Client: The target is a bacterial 4-oxalocrotonate tautomerase-like domain-containing protein: MPHVIVKAWPGQTEDQKNRLAEAIARNVMEIFETRDASVSVAIEEVAPERWKEEVYVPDIAQADPGTVYKAPGYEM

The starting antibody Fv, numbered sequentially along each chain, is: VH: QVQLVQSGAEVKKPGSSVKVSCKASGGTFKDYVISWVRQAPGQGLEWMGGIVPIFGTANYAQKFQGRVTITADESTSTAYMELSSLRSEDTAVYYCARGHVDKYPDELLVWGKGTTVTVSS VL: QSVLTQPPSVSAAPGQKVTISCSGSSSNIGRNYVSWYQQLPGTAPKLLIYDNSKRASGIPDRFSGSKSGTSATLGITGLQTGDEADYYCGTDDSSDLASLVFGGGTKLTVL

In silico complex, binder last:
Amino acid sequence: MPHVIVKAWPGQTEDQKNRLAEAIARNVMEIFETRDASVSVAIEEVAPERWKEEVYVPDIAQADPGTVYKAPGYEM
Amino acid sequence: QVQLVQSGAEVKKPGSSVKVSCKASGGTFKDYVISWVRQAPGQGLEWMGGIVPIFGTANYAQKFQGRVTITADESTSTAYMELSSLRSEDTAVYYCARGHVDKYPDELLVWGKGTTVTVSS
Amino acid sequence: QSVLTQPPSVSAAPGQKVTISCSGSSSNIGRNYVSWYQQLPGTAPKLLIYDNSKRASGIPDRFSGSKSGTSATLGITGLQTGDEADYYCGTDDSSDLASLVFGGGTKLTVL
């Protein structure tokens, strides 16, 4: 039962967040062949000044090997 | 080779209750949805409700809310559907069906043979 | 009363082809996989098609399924008298976990 967490800088509207959550849920359902009702999507906003310590370091730079399937084009 | 074995036919009076069992033969309940579907004579399939045993929660069709109780016993791999305050229009064949909680593989979507419940005075 | 709409009956001669339609909404067929069930007279339903177009184990390739938008179609070619049955489409309803919706059923007659 997939759960997806999107972390992003602030600045998205509620409509954009709803549309993104819908699109992600559909892709996860179709690619992982799961039920729509089994998929949950959370969107968390993280301020730019907290991005390095709360997201980049723990989730990207120090991620367990093989867990980052698509790396960012930046370093912090 | 999983099969769903349902309890035998029942004849009931109006106002009484019926409890139908559905046992998974040769398998377990771990990650399944157990659904109850009825079919009145000459009519189509009608979903009554279902249970996800690993979550311990049941959902009911609005039409049956308050009259139906669906439970599961993981230790015996058996699900139950109890319908109370029976009426003549509850005369039907009651099926249990099993699907995977997360995916739709064909080997996991199995139907019981049905339990005939007749409600007559 | 069914959430999914099917024609009440279809018919064709042995060896011919029929299609059975199933019309739903964005909250059911539009978001979820469609399954098709065959119910022979006096028996329990059995799975024919799952995941919109995949045949269940033991189902001959004369049976096919497809989905487009909020509609689905069951195709049966090379009709045989043993194909006389009621056919139901079914899918999840995304409004509730584990909720199912069915079509009203289509009676296939092989003349």

Consultant: All structures and binding outcomes here are computed, not measured.

Client: What happens with H:Y104P in the heavy chain and L:D51N in the light chain?

Consultant: The mutant ranks better and becomes the reference, our running best. The starting antibody has no reliable pose, but now H:P104 in CDR-H3 rests against target T34, and L:N51 in CDR-L2 grazes target E33 (target residues carry no prefix). Proline may stiffen the loop, and asparagine removes a negative charge near a glutamate. Either could help.

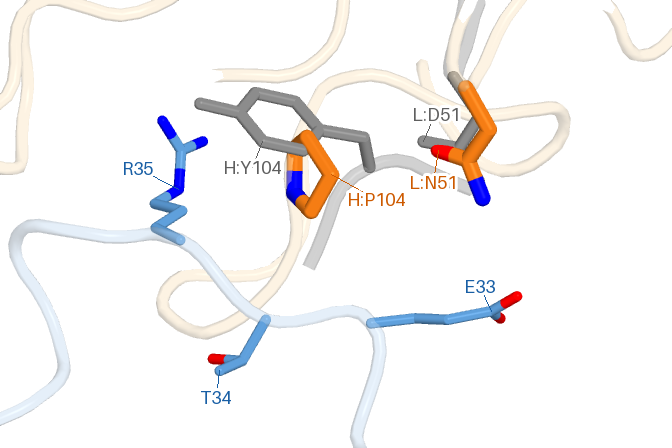
H:Y104P and L:D51N near target E33, T34 and R35, with old side chains gray, new ones orange and target residues blue. Throughout, dashed lines are the polar contacts of just the one model drawn; the text follows the consensus of the predictions, so the two can differ.

Client: What about H:F55L, H:K103S and L:L97H?

Consultant: They are predicted to weaken binding greatly, leaving no dependable pose. In the reference, H:F55 in CDR-H2 touches M1, L:L97 in CDR-L3 lies against R35 and A37, and the backbones of H:K103 and L:L97 hydrogen-bond to R35. A smaller residue at H:55 and a more polar one at L:97 may spoil that packing.

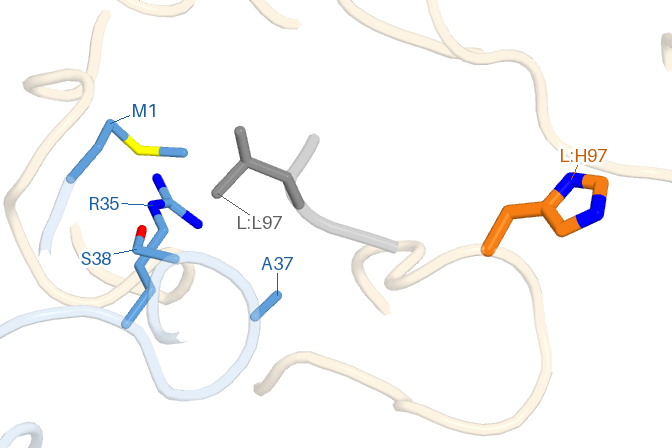
L:L97H overlaid on the reference pose, with target M1, R35, A37 and S38.

Client: And H:H100G with H:K103E?

Consultant: That pair ranks worse, and its placement is uncertain. H:H100 only brushes R35, while H:K103 bonds to it through the backbone. Glycine may loosen CDR-H3, and glutamate puts a negative charge near the target's E33.

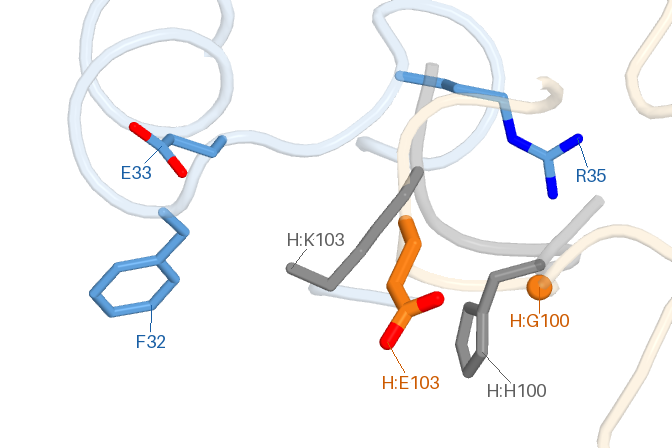
H:K103E and H:H100G with target F32, E33 and R35.

Client: How do H:F55R, L:D92T and L:L97I fare?

Consultant: The modelled interaction gets much weaker, with no trustworthy pose. L:D92 in CDR-L3 forms a salt bridge with R35, which neutral threonine cannot keep. The other changes alter hydrophobic side chains lying against M1, R35 and A37, so the blame may be shared.

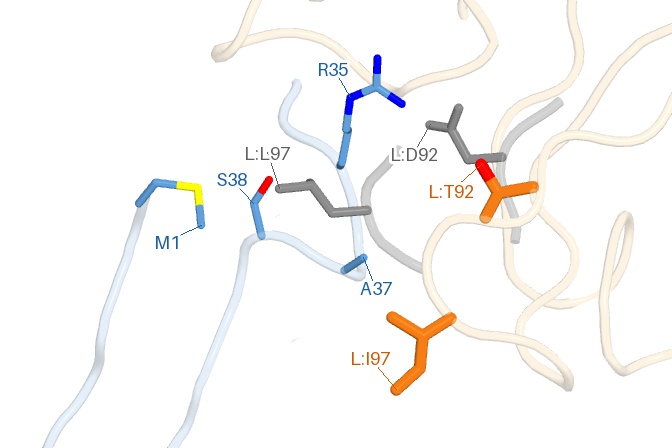
L:L97I and L:D92T overlaid on the reference pose, with target M1, R35, A37 and S38.

Client: What do H:V33I and L:S94V do?

Consultant: Together they are computed to be unfavorable, and the pose becomes unclear. H:V33 in CDR-H1 is only at the fringe of R35, whereas L:S94 touches D36 and hydrogen-bonds to it. Valine has no hydroxyl to offer that carboxylate, making it the likelier cause.

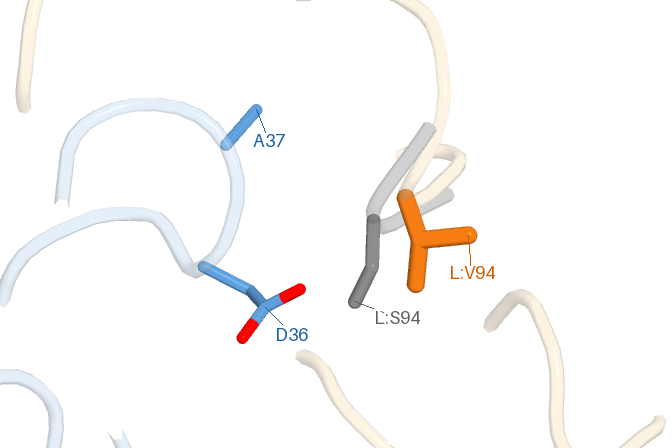
L:S94V with target D36 and A37.

Client: Suppose we combine H:F55S and L:D92Q?

Consultant: This mutant ranks far worse and has no settled pose. Serine gives up the aromatic ring beside M1, and glutamine lacks the charge that pairs with R35. Both losses are plausible causes.

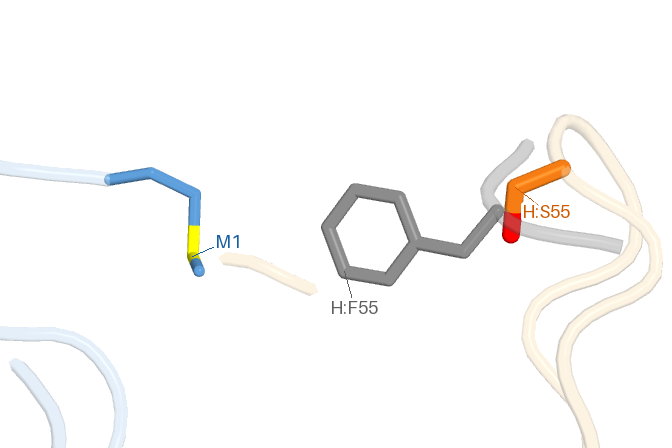
H:F55S overlaid on the reference pose, with target M1.

Client: What about L:D93K, L:S94T and L:L97T, all in CDR-L3?

Consultant: They are predicted to destabilize the complex, which loses its defined arrangement. Lysine reverses the charge of L:D93, a marginal neighbor of A37. Threonine keeps a hydroxyl at L:94 but adds a branch beside D36, and at L:97 it offers less hydrophobic surface to R35 and A37.

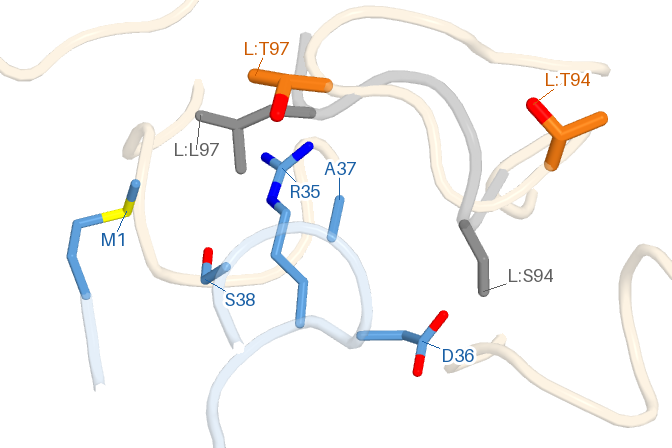
L:L97T and L:S94T with target M1, R35, D36, A37 and S38.

Client: And L:Y33E with L:D92E?

Consultant: The combination is computed to be strongly unfavorable, without a credible pose. L:Y33 in CDR-L1 leans on M29, and glutamate replaces its ring with a charge near the acidic E30 and E33. L:D92E keeps its charge, though the extra length might misplace the bridge to R35.

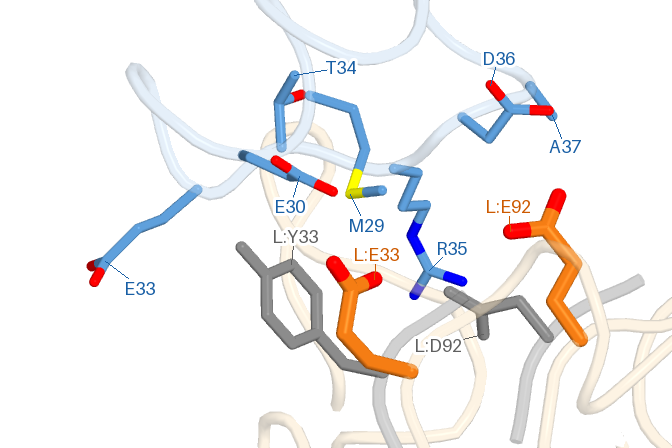
L:Y33E and L:D92E overlaid on the reference pose, with target M29, E30 and E33 through A37.

Client: What comes of H:V33I with the reversion L:N51D?

Consultant: The ranking is essentially unchanged, and the reference stays. Isoleucine skims R35 as valine does. Aspartate brings a like charge close to E33, and H:D102 loses its backbone hydrogen bond to T34, at little apparent cost. This suggests that H:Y104P drives the first mutant's gain, and that L:S94V causes the earlier loss alongside H:V33I.

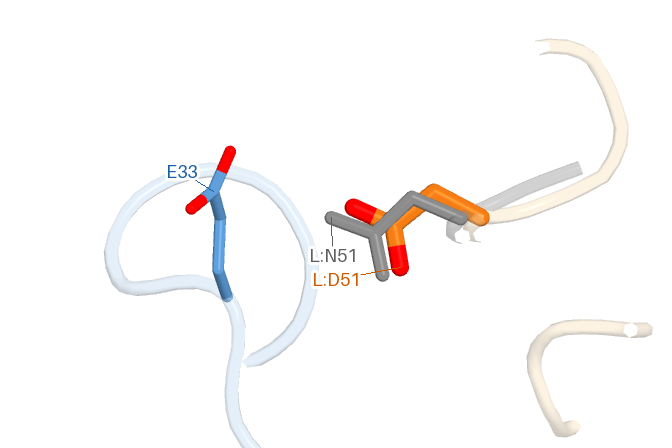
L:N51D with target E33.

Client: How about L:Y33N with L:S94V?

Consultant: The modelled interaction gets weaker, and no clear pose emerges. Asparagine removes the ring against M29, while valine removes the hydroxyl that bonds to D36. Since L:S94V is already suspect, asparagine's share is unknown.

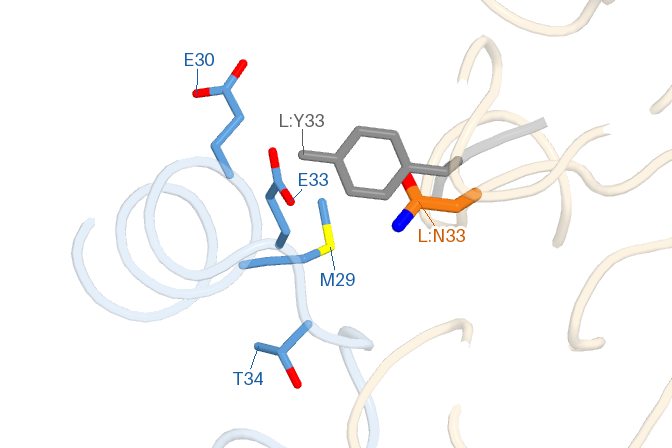
L:Y33N with target M29, E30, E33 and T34.

Client: And L:Y33W with L:A56P?

Consultant: This pair is predicted to strengthen binding, and both changes enter the reference. Tyrosine contacts M29, but the larger tryptophan covers M29, E30 and E33 and hydrogen-bonds to the T34 backbone. Nearby, L:R31 gains packing and a backbone hydrogen bond with R26, despite their like charges. L:56 has no persistent target contact before or after, so tryptophan is the likelier contributor, although it is not isolated.

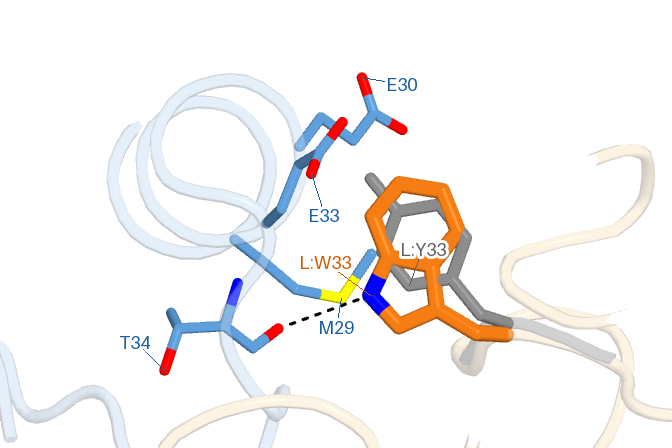
L:Y33W with target M29, E30, E33 and T34.

Client: What follows from H:P104R and L:W33Y?

Consultant: The mutant ranks worse. Where proline touches only T34, arginine lies along E33, T34 and R35 and hydrogen-bonds to the backbones of M29, E33 and T34. However, tyrosine retreats to M29 alone, and H:D102 loses hydrogen bonds to M1 and T34. The new contacts apparently do not repay those losses.

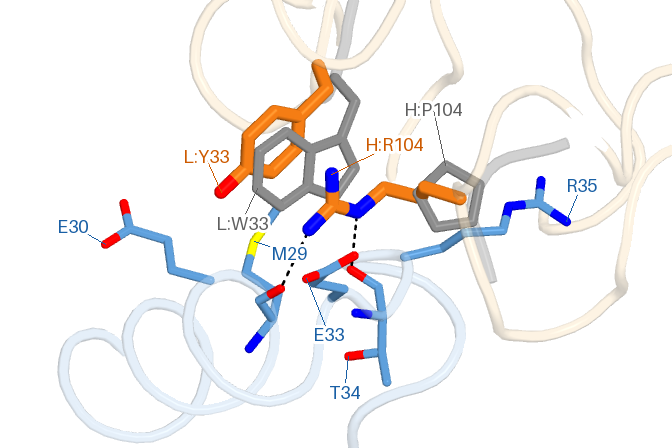
H:P104R and L:W33Y with target M29, E30, E33, T34 and R35.

Client: What if H:P104R comes with L:N51D instead?

Consultant: That is also computed to be unfavorable. Arginine trades proline's T34 contact for packing and a backbone hydrogen bond at E33, while L:D51 loses touch with E33. H:D102 again gives up hydrogen bonds to T34, and L:R31 no longer rests on R26. Because L:N51D looks tolerable earlier, losing proline's constraint on the loop is the more probable explanation.

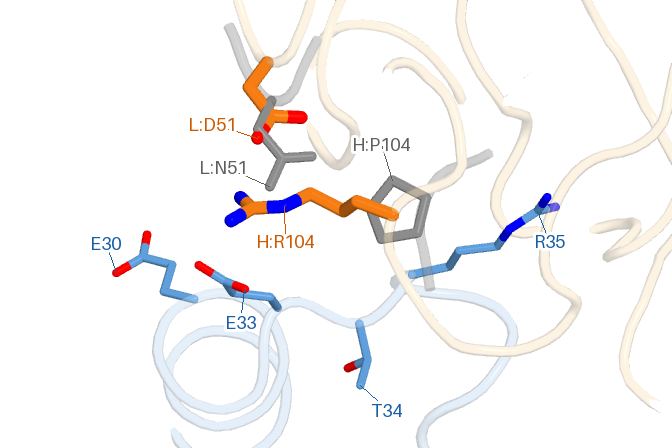
H:P104R and L:N51D with target E30, E33, T34 and R35.

Client: What about H:D102I and H:K103F?

Consultant: They are predicted to destabilize the complex severely, and no reliable pose remains. In the reference, H:D102 hydrogen-bonds with M1, T34 and R35, and H:K103 reaches the F32 backbone. Hydrophobic replacements keep their main-chain groups but cannot make the side-chain hydrogen bonds.

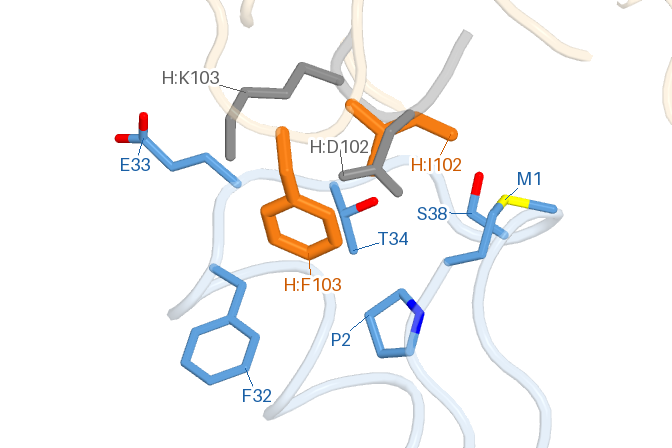
H:D102I and H:K103F with target M1, P2, F32, E33, T34 and S38.

Client: And H:D102I with L:R31H?

Consultant: The ranking is far worse, again with an unresolved pose. Besides losing the aspartate's hydrogen bonds, this mutant removes the arginine that forms salt bridges with E22 and D36. Histidine is shorter and mostly neutral, so it is unlikely to replace them.

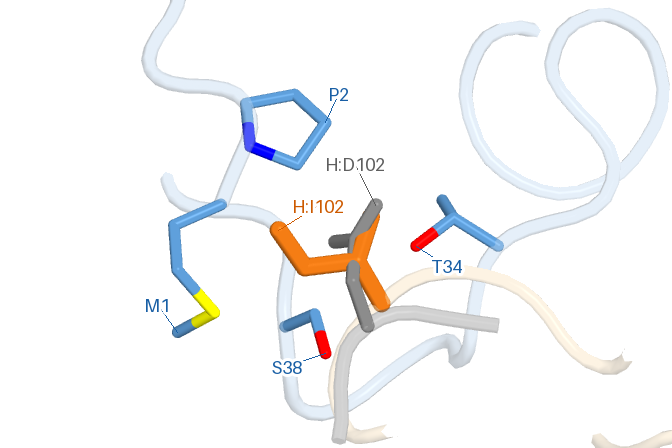
H:D102I with target M1, P2, T34 and S38.

Client: How do H:V33M, L:R31H and L:L97W compare?

Consultant: The modelled interaction gets weaker. Histidine touches and hydrogen-bonds to R26, but the bridges to E22 and D36 disappear. Tryptophan extends leucine's reach to M1 and S38 yet loses the backbone bond to R35, and methionine remains peripheral. Hydrogen bonds from H:D102 to T34 and L:S94 to D36 also go. Since a pose survives with L:R31H here, H:D102I looks more disruptive.

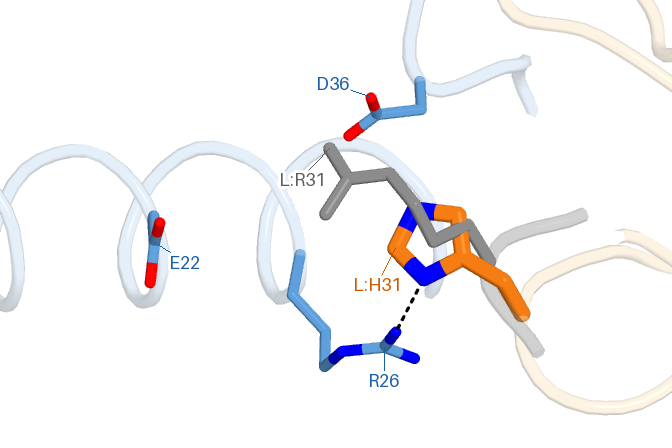
L:R31H with target E22, R26 and D36.

Client: What happens with H:K103R, H:L108K and L:L100A?

Consultant: They are predicted to strengthen binding substantially, and all three join the reference. Arginine keeps the backbone bond to R35 but drops lysine's bond to F32. Neither H:108 nor L:100 contacts the target steadily, before or after. Elsewhere, L:R31 settles against D36, L:N32 bonds to the D36 backbone and L:D92 presses against R35, while H:D102 releases its T34 hydrogen bonds. The loops may seat differently, but the changed residues' own contacts do not explain the gain.

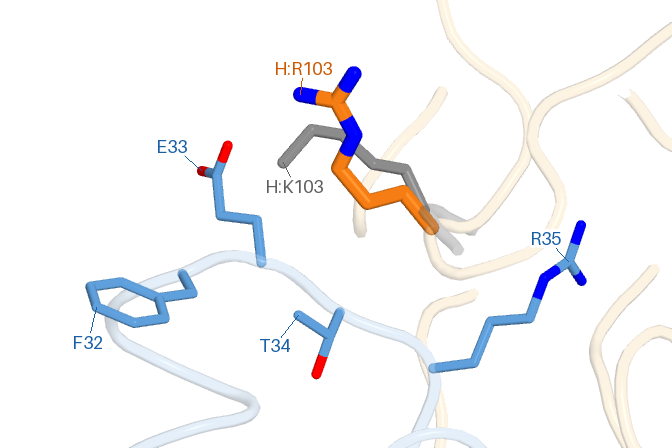
H:K103R with target F32, E33, T34 and R35.

Client: And H:D102E, L:N32R and L:S94Y?

Consultant: This mutant ranks far worse. Glutamate preserves aspartate's contacts with M1, R35 and S38. However, L:R32 loses asparagine's bond to the D36 backbone, and L:Y94 exchanges serine's D36 hydrogen bond for packing against R35 and A37. L:R31 also slips off D36, and L:L97 off M1 and A37. Crowding by the larger light-chain residues seems the likeliest cause.

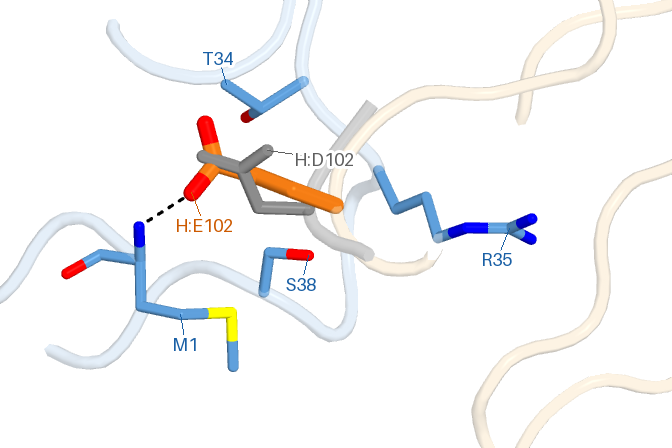
H:D102E with target M1, T34, R35 and S38.

Client: Which design is best overall?

Consultant: The reference carrying H:K103R, H:Y104P, H:L108K, L:Y33W, L:D51N, L:A56P and L:L100A ranks far better than the start, though its predicted interface is only moderately certain. Its sequence is: VH: QVQLVQSGAEVKKPGSSVKVSCKASGGTFKDYVISWVRQAPGQGLEWMGGIVPIFGTANYAQKFQGRVTITADESTSTAYMELSSLRSEDTAVYYCARGHVDRPPDEKLVWGKGTTVTVSS VL: QSVLTQPPSVSAAPGQKVTISCSGSSSNIGRNWVSWYQQLPGTAPKLLIYNNSKRPSGIPDRFSGSKSGTSATLGITGLQTGDEADYYCGTDDSSDLASAVFGGGTKLTVL

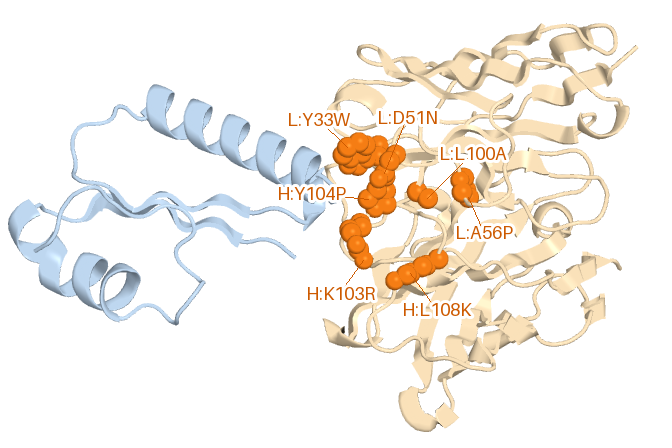
The final complex, with the target pale blue, the binder pale orange and side chains differing from the start as orange spheres.

Client: So what does this target want from a binder?

Consultant: The predictions favor a binder that surrounds R35 and D36. R35, in a target loop, hydrogen-bonds with the backbone of H:100 through H:103 and pairs with aspartate at L:92. D36 suits small polar partners, serine at L:94 and asparagine at L:32, plus arginine at L:31, which also bridges to E22.

Alongside, the models favor tryptophan at L:33 across M29, E30 and E33, and proline at H:104 against T34. L:N51 and L:K54 give E33 a hydrogen bond and a salt bridge, although L:51 appears tolerant. Around M1, the best design has phenylalanine at H:55, aspartate at H:102 and leucine at L:97, which also covers A37 and S38. H:103 is basic in every improved design.

The predictions discourage hydrophobic residues at H:102 and H:103, bulkier ones at L:32 and L:94, giving up the aromatic rings at H:55 and L:33, and disturbing the salt bridges from L:31 and L:92. Extra contacts alone do not ensure a better ranking. Because every mutant combines changes, these preferences for individual positions remain inferences.